# Antibody variants against a Paenibacillus DUF2642 protein

The target is a DUF2642 domain-containing protein from Paenibacillus.

Target sequence: MNQPYAVQPQPIFEVQPFVVQALQSLLGQTLVLETPRGSVSGALKDVKPDHVVVHGTDGNLYFVAVCHIIWIMPVK

Starting antibody Fv, numbered sequentially along each chain: VH: EVQLVQSGAEVKKPGSSVKVSCKASGYPFSINLLSWVRQAPGQGLEWMGEIIPIYGTTYYAQKFQGRVTITADESTSTAYMELSSLRSEDTAVYYCARLIHSENNGPYWGQGTLVTVSS VL: NFMLTQPHSVSESPGKTVTISCTRSSGSIGDINIQWYQQRPGSAPTTVIYRNSKRPSGVPDRFSGSIDSSSNSASLTISGLKTEDEADYYCQSFDDSAAVYVFGGGTKLTVL

Folding the sequences together gives this model.
Amino acid sequence: MNQPYAVQPQPIFEVQPFVVQALQSLLGQTLVLETPRGSVSGALKDVKPDHVVVHGTDGNLYFVAVCHIIWIMPVK
Amino acid sequence: EVQLVQSGAEVKKPGSSVKVSCKASGYPFSINLLSWVRQAPGQGLEWMGEIIPIYGTTYYAQKFQGRVTITADESTSTAYMELSSLRSEDTAVYYCARLIHSENNGPYWGQGTLVTVSS
Amino acid sequence: NFMLTQPHSVSESPGKTVTISCTRSSGSIGDINIQWYQQRPGSAPTTVIYRNSKRPSGVPDRFSGSIDSSSNSASLTISGLKTEDEADYYCQSFDDSAAVYVFGGGTKLTVL
Repeated sequence: MNQPYAVQPQPIFEVQPFVVQALQSLLGQTLVLETPRGSVSGALKDVKPDHVVVHGTDGNLYFVAVCHIIWIMPVK
Repeated sequence: EVQLVQSGAEVKKPGSSVKVSCKASGYPFSINLLSWVRQAPGQGLEWMGEIIPIYGTTYYAQKFQGRVTITADESTSTAYMELSSLRSEDTAVYYCARLIHSENNGPYWGQGTLVTVSS
Repeated sequence: NFMLTQPHSVSESPGKTVTISCTRSSGSIGDINIQWYQQRPGSAPTTVIYRNSKRPSGVPDRFSGSIDSSSNSASLTISGLKTEDEADYYCQSFDDSAAVYVFGGGTKLTVL
């Protein structure tokens, strides 16, 4: 989205509030996220409206777009 | 080449605070976790906490909760660790460390900063 | 929360092989990644093994890492031991249930 807000009707942002709420309840816990490119496993470090931050079990930090999450599996 | 360069040694009195800096280069500072680890003389390594610089999101070890504050300045690629209410048992070498690693590179450590707390 | 337990010290002669263990107290060793650090006196730690068995560039292949589910432990193995390998060695992992890093207590390696 590379445009400033013009004199248009208020833009509709695609927000998945129940998915974000579910993810917020899992902060600090281990989960598996399925994406079209594969699974990301690790500790949920941060939840933003459009993405989450996962500290993967492989040691890397992943920024995963919420709109690319197919399913969420809490571990344990 | 990853580099973590820390501020110099400090001598502090009990009850005061210390703020140690860690300037990072050679990797995307803002989107990588940075940790602080300390080592008292003759002792092992003790993790203190970490930060995600782009959001300022921090996690602290329970032992240090309430006394440690970790911050980051993205414009200078510099992280800071401040430890308050210093006691003699806080005498240690303090390290910043990138404990996150890529496929071909392991974790990297700063050179360490000696903080001595004495009356 | 889990602990990583290491022997306090190990020793071995030059040219021989030494193994340093790192035992996970609860939960499975297979569910975490183990890093190994070498720390010579007066120096910062350096990485010799990460992600259980990978060597950073510049670390000799005589350093190897492995895990063993039956003993619930990780091991650092140093073959062809040299006097320059005399150092403290720490294992480390991440406890994702508590979102904290865990270090073993360290092992002093003496080469005599």

All structures and changes in binding here are computed, not measured.

## Variant 1

Glutamine in place of light Asp96 is predicted to leave the antibody about as sticky toward the target as before. The aspartate rests against target Thr30 and hydrogen-bonds to it, while the glutamine's position is uncertain. The starting design remains the current lead.

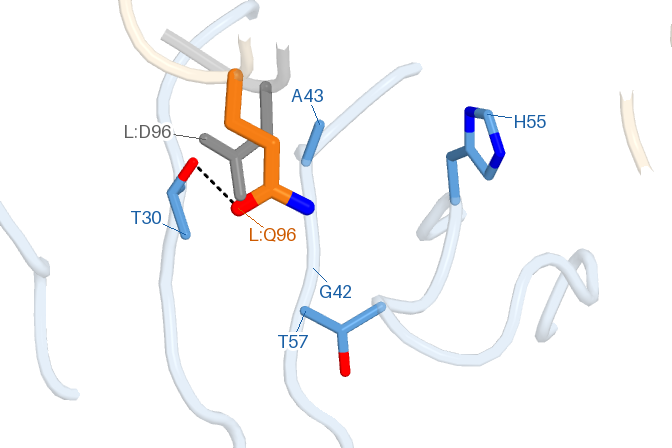
Glutamine (orange) in place of light Asp96 (gray), with target Thr30, Gly42 and Thr57 in blue. Dashes in these pictures mark polar contacts in a single prediction; some don't hold up in repeat predictions, and the text doesn't count them.

## Variant 2

Glycine in place of heavy Tyr55 gives what is expected to be a worse binder. The tyrosine lies against target Lys48, His51 and Phe63 and hydrogen-bonds to His51. Glycine is not reliably placed, but it has no side chain to do that work.

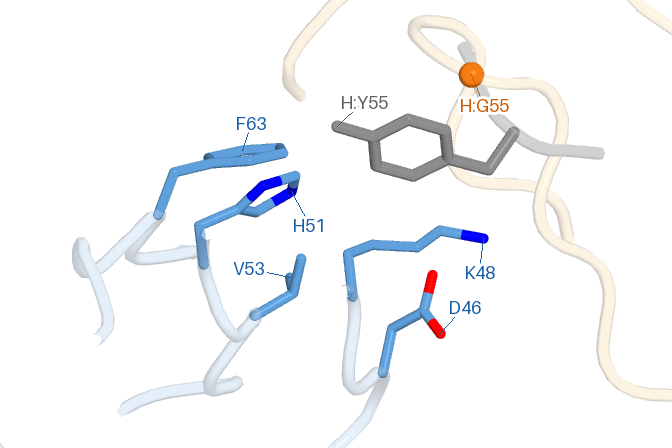
Glycine in place of heavy Tyr55, with target Lys48, His51 and Phe63.

## Variant 3

Our model suggests that arginine in place of heavy Ile54, with histidine in place of light Arg51, hinders recognition of the target. The original residues only graze target Phe63 and Asp58, respectively. The new geometry is uncertain, and neither replacement can be blamed alone.

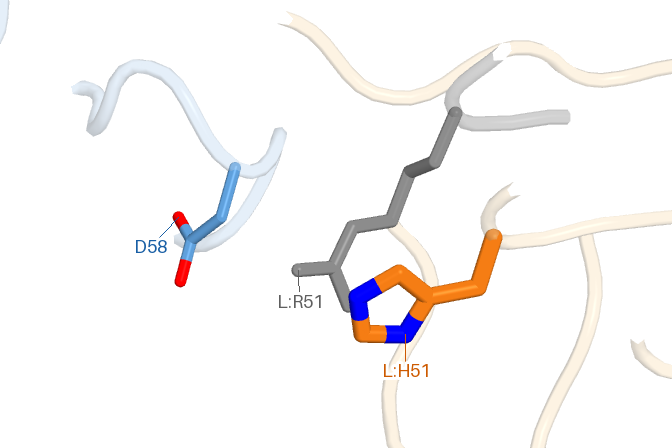
Histidine in place of light Arg51, with target Asp58.

## Variant 4

Glycine in place of heavy His101 renders the antibody less sticky in the prediction. The histidine merely brushes target Asp58, Gly59 and Asn60, and the glycine's placement is unclear, so contacts explain little. Glycine may make this antibody loop too flexible.

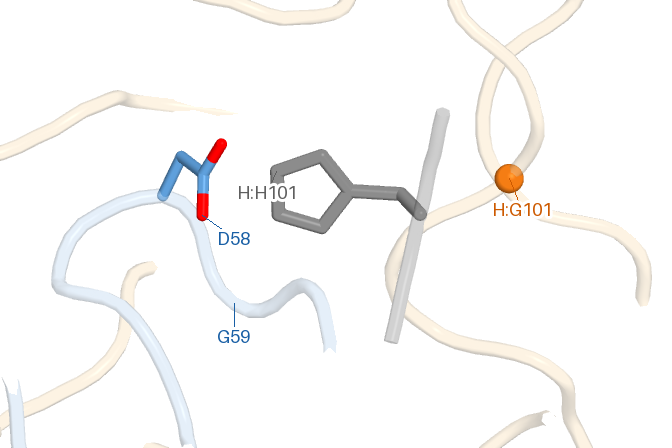
Glycine in place of heavy His101, with target Asp58 and Gly59.

## Variant 5

With proline in place of heavy Ile31, the prediction is a worse binder. Isoleucine makes a nonpolar contact with target Phe63. Proline cannot be positioned with confidence, but its ring restricts the backbone and could disturb that fit.

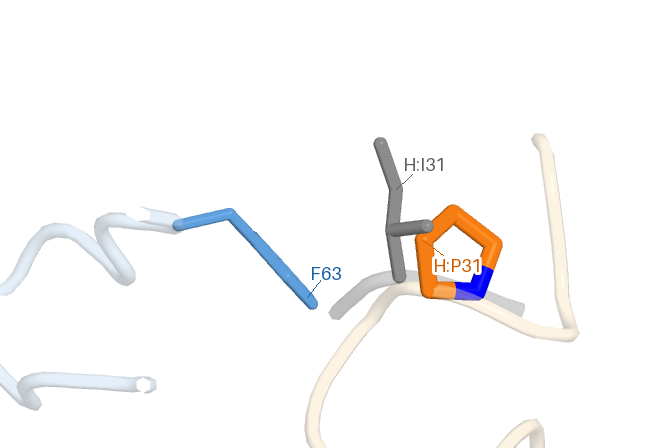
Proline in place of heavy Ile31, with target Phe63.

## Variant 6

Modelling suggests that leucine in place of heavy Ile100, with tyrosine in place of light Arg51, hardly affects recognition. The isoleucine skims target His55 and Gly59, and the arginine skims target Asp58. The new contacts are unresolved, and the current lead stays.

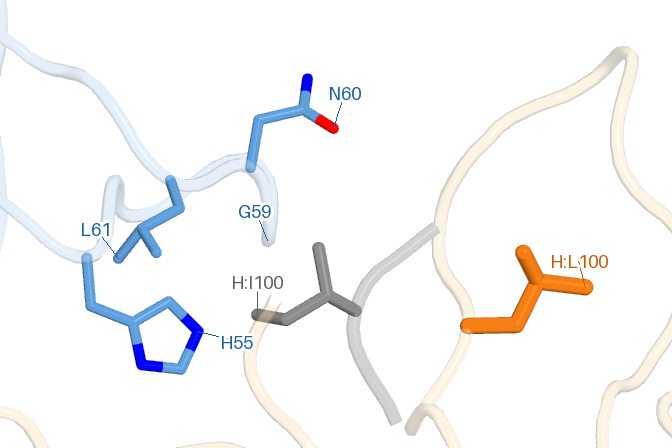
Leucine in place of heavy Ile100, overlaid on the earlier design's pose, with target His55, Gly59 and Leu61.

## Variant 7

Tyrosine in place of heavy Leu33 and valine in place of heavy Ile54 are together predicted to make the antibody less sticky. The leucine nestles against target His55 and Leu61, while the isoleucine just reaches target Phe63. Tyrosine might crowd the site, but the structure is uncertain and the two effects cannot be separated.

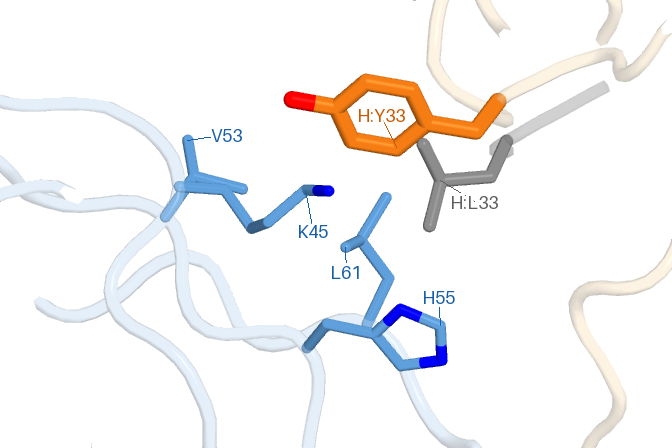
Tyrosine in place of heavy Leu33, with target His55 and Leu61.

## Variant 8

Asparagine in place of light Ala99 is expected to give a better binder. Alanine scarcely reaches target Gly28 and Lys45, whereas asparagine lies against Lys45 and hydrogen-bonds to it. The longer, polar side chain plausibly supplies a partner that alanine cannot.

Elsewhere, light Asn33 gains a hydrogen bond to the backbone of target Asp58, and light Asp96 loses its packing against target Thr30. This variant becomes the current lead.

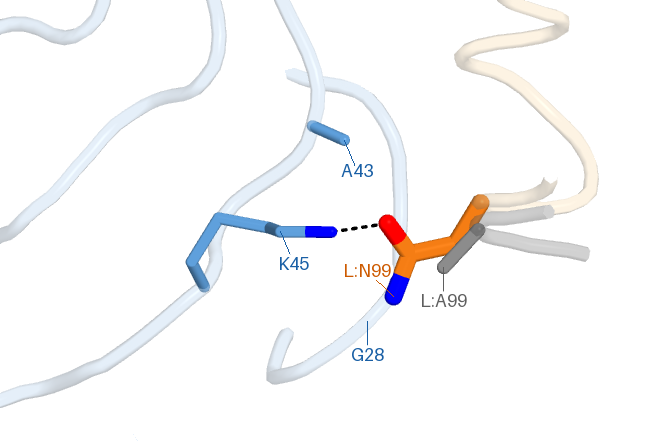
Asparagine in place of light Ala99, with target Gly28 and Lys45.

## Variant 9

Our model suggests that leucine in place of light Asn33 leaves recognition about the same. A hydrogen bond to the backbone of target Asp58 gives way to packing against that residue, and light Asp96 gains a hydrogen bond to target Thr30. These changes may offset one another, and the asparagine is kept.

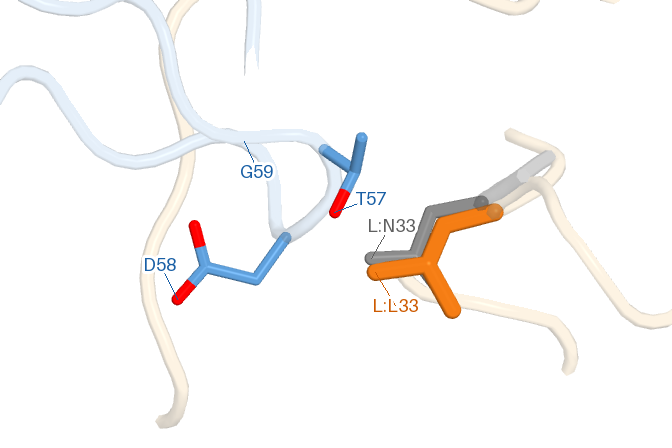
Leucine in place of light Asn33, with target Thr57, Asp58 and Gly59.

## Variant 10

Asparagine in place of light Arg51 and glutamate in place of light Asn99 render the antibody far less sticky in the prediction. In the current lead, the arginine hydrogen-bonds to the backbone of target Asp58, and light Asn99 to target Lys45. Both bonds may be lost, though the new arrangement is unclear. Putting an acid near a lysine does not guarantee a gain.

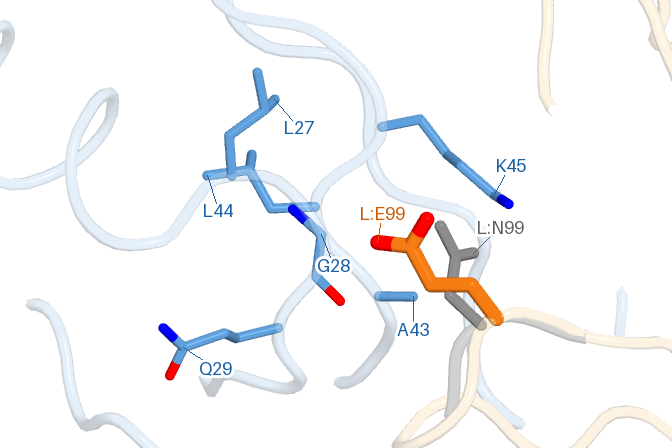
Glutamate in place of light Asn99, with target Gly28 and Lys45.

## Variant 11

With tyrosine in place of heavy Glu50, the computed result is a worse binder. Glutamate forms a salt bridge with target Lys45. Tyrosine's position is uncertain, but an uncharged ring cannot reproduce that pairing, which probably explains the loss.

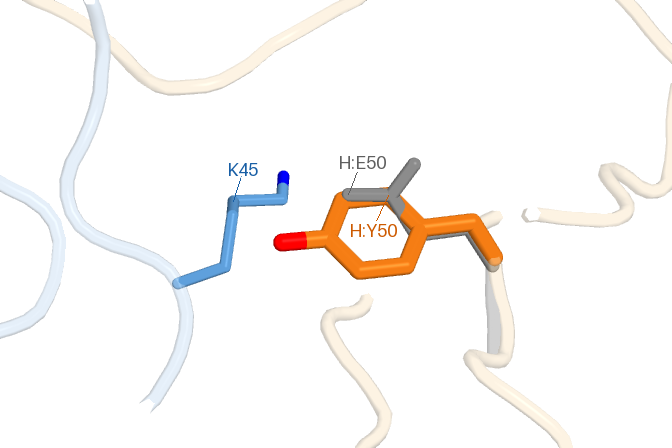
Tyrosine in place of heavy Glu50, overlaid on the earlier design's pose, with target Lys45.

## Variant 12

Modelling suggests that arginine in place of heavy Ile52, with threonine in place of light Asn99, greatly hinders recognition. The isoleucine lightly touches target Lys45 and Val53, and the asparagine hydrogen-bonds to that lysine. Arginine might repel the lysine and threonine might fall short of it, but neither is reliably placed or tested alone.

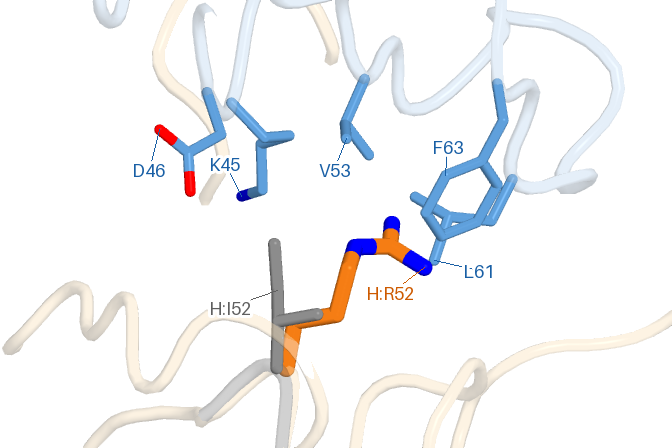
Arginine in place of heavy Ile52, overlaid on the earlier design's pose, with target Lys45 and Val53.

## Variant 13

Tryptophan in place of heavy Tyr55 is predicted to render the antibody far less sticky. Tyrosine sits against target Lys48 and Phe63 and hydrogen-bonds to target His51. Tryptophan's contacts are unresolved. Since glycine also fares worse, the site seems to need a particular shape and bonding geometry more than sheer bulk.

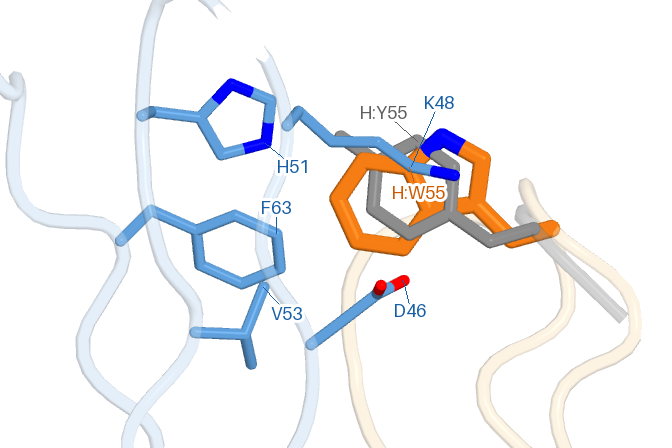
Tryptophan in place of heavy Tyr55, with target Lys48, His51 and Phe63.

## Variant 14

Lysine in place of light Asn33, with tryptophan in place of light Phe94, is expected to give a better binder. Lysine trades a hydrogen bond to the backbone of target Asp58 for packing against that residue, where opposite charges may help. Phenylalanine contacts target Ala43 and His55. Tryptophan keeps the His55 contact and adds a hydrogen bond to its backbone, presumably through the ring NH that phenylalanine lacks.

Light Asn99 loses its packing against target Lys45. Both replacements enter the current lead, and the credit belongs to the pair.

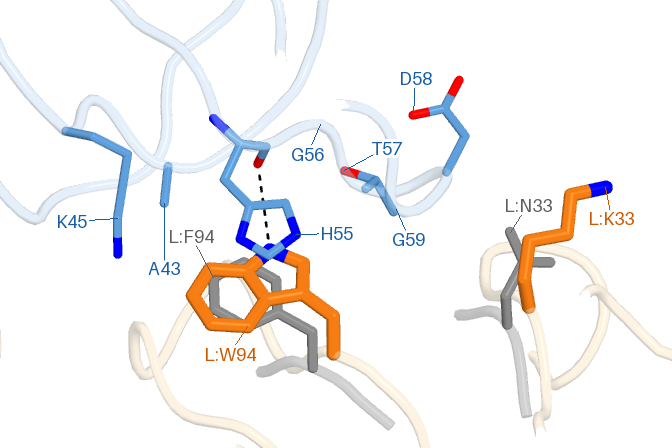
Tryptophan in place of light Phe94 and lysine in place of light Asn33, with target Ala43, His55 and Asp58.

## Variant 15

Our model suggests that leucine in place of both heavy Ile52 and light Ser97 enhances recognition. The isoleucine only grazes target Lys45, Asp46 and Val53, whereas heavy Leu52 settles against target Val53 and Phe63, perhaps because its branching suits this nonpolar patch. The serine hardly meets target Thr30, but light Leu97 leans on it and hydrogen-bonds to it through the leucine's backbone.

Heavy Tyr55 also gains packing against target His51, as does light Trp94 against target Lys45, and the backbones of heavy His101 and target Gly59 form a hydrogen bond. Both leucines are carried forward, their separate contributions unknown.

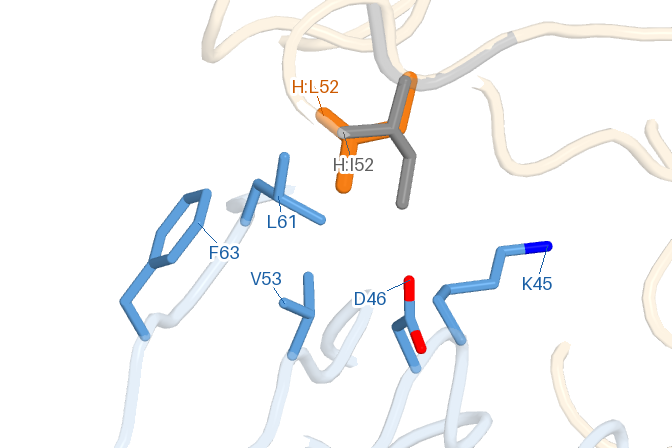
Leucine in place of heavy Ile52, with target Lys45, Val53 and Phe63.

## Variant 16

Phenylalanine in place of heavy Tyr55 makes the modelled antibody less sticky. The ring still meets target Lys48 and His51, but without the hydroxyl it loses the hydrogen bond to His51. The backbone bond between heavy His101 and target Gly59 also disappears. The hydroxyl therefore seems to matter, and tyrosine stays.

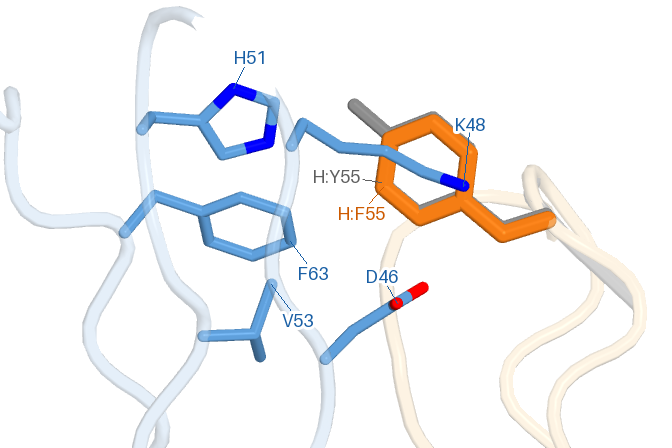
Phenylalanine in place of heavy Tyr55, with target Lys48 and His51.

## Variant 17

With serine in place of light Asp96, the prediction is a better binder. Both residues hydrogen-bond through their backbone to target Thr30 and rest against target Gly42, but serine gives up aspartate's packing and hydrogen bond with target Thr57. These contacts do not explain the gain. Serine joins the current lead.

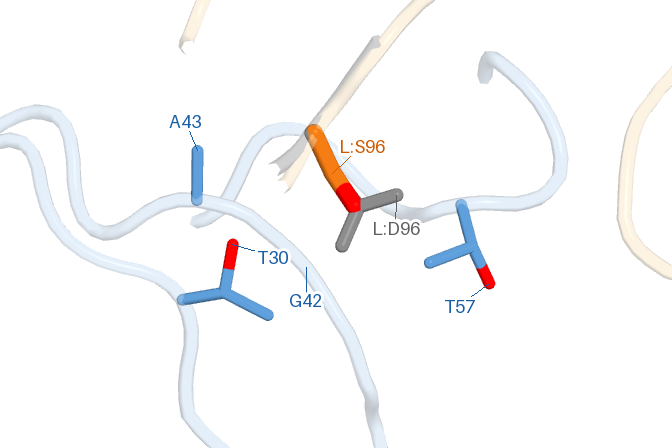
Serine in place of light Asp96, with target Thr30, Gly42 and Thr57.

## Variant 18

Modelling suggests that leucine in place of heavy Ile100, this time alone, has little effect on recognition. Both side chains lie against target His55 and Leu61, so either nonpolar shape seems to serve. The isoleucine is kept.

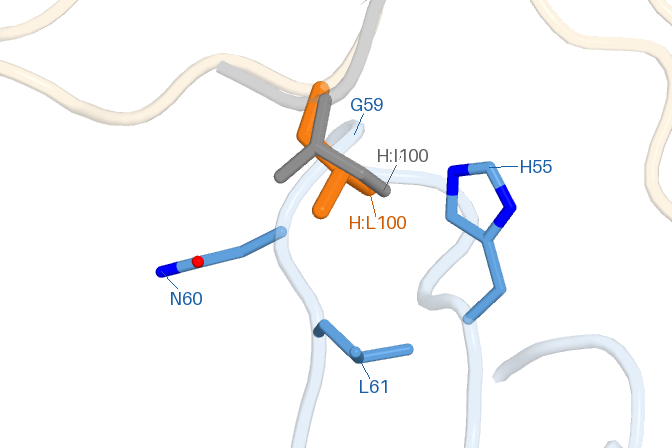
Leucine in place of heavy Ile100, with target His55 and Leu61.

## What this target wants from a binder

Variant 17 is the best design overall and is predicted to bind far better than the start. It carries heavy Leu52 and light Lys33, Trp94, Ser96, Leu97 and Asn99.

Final sequence: VH: EVQLVQSGAEVKKPGSSVKVSCKASGYPFSINLLSWVRQAPGQGLEWMGEILPIYGTTYYAQKFQGRVTITADESTSTAYMELSSLRSEDTAVYYCARLIHSENNGPYWGQGTLVTVSS VL: NFMLTQPHSVSESPGKTVTISCTRSSGSIGDIKIQWYQQRPGSAPTTVIYRNSKRPSGVPDRFSGSIDSSSNSASLTISGLKTEDEADYYCQSWDSLANVYVFGGGTKLTVL

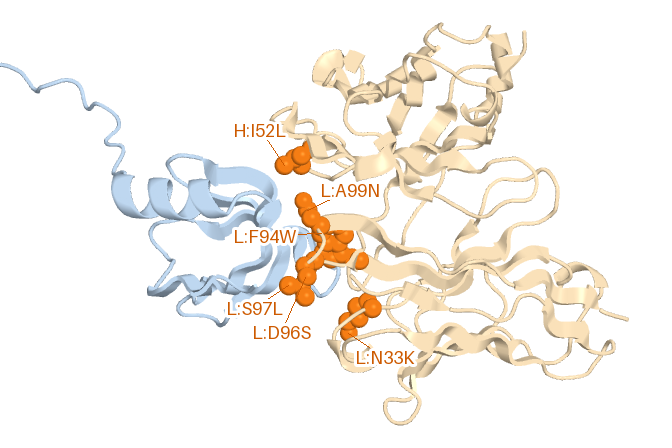
The final complex, with the target pale blue, the antibody pale orange and side chains that differ from the start as orange spheres.

The predictions favor polar partners around target Lys45: an acid at heavy Glu50, an amide at light Asn99, and heavy Tyr59 bonding to the lysine's backbone. Nearby, heavy Thr57 hydrogen-bonds to target Asp46, and heavy Tyr55 offers target His51 both a ring and a hydroxyl.

They favor aliphatic side chains at heavy Ile31, Leu33, Leu52 and Ile100, covering target Val53, His55, Leu61 and Phe63, with aromatic light Trp94 and Tyr101 also against His55. Basic light Lys33 and Arg51 meet target Asp58, although that arginine's charge is not shown to be essential. Heavy His101 pairs backbones with target Gly59, while the small light Ser96 and nonpolar light Leu97 present their backbones to target Thr30.

The predictions disfavor glycine, tryptophan or phenylalanine in place of heavy Tyr55, tyrosine in place of heavy Glu50, proline in place of heavy Ile31, and glycine in place of heavy His101. Both paired changes that remove light Asn99 fare far worse, which argues for keeping it, though the accompanying replacements may account for some or all of the loss.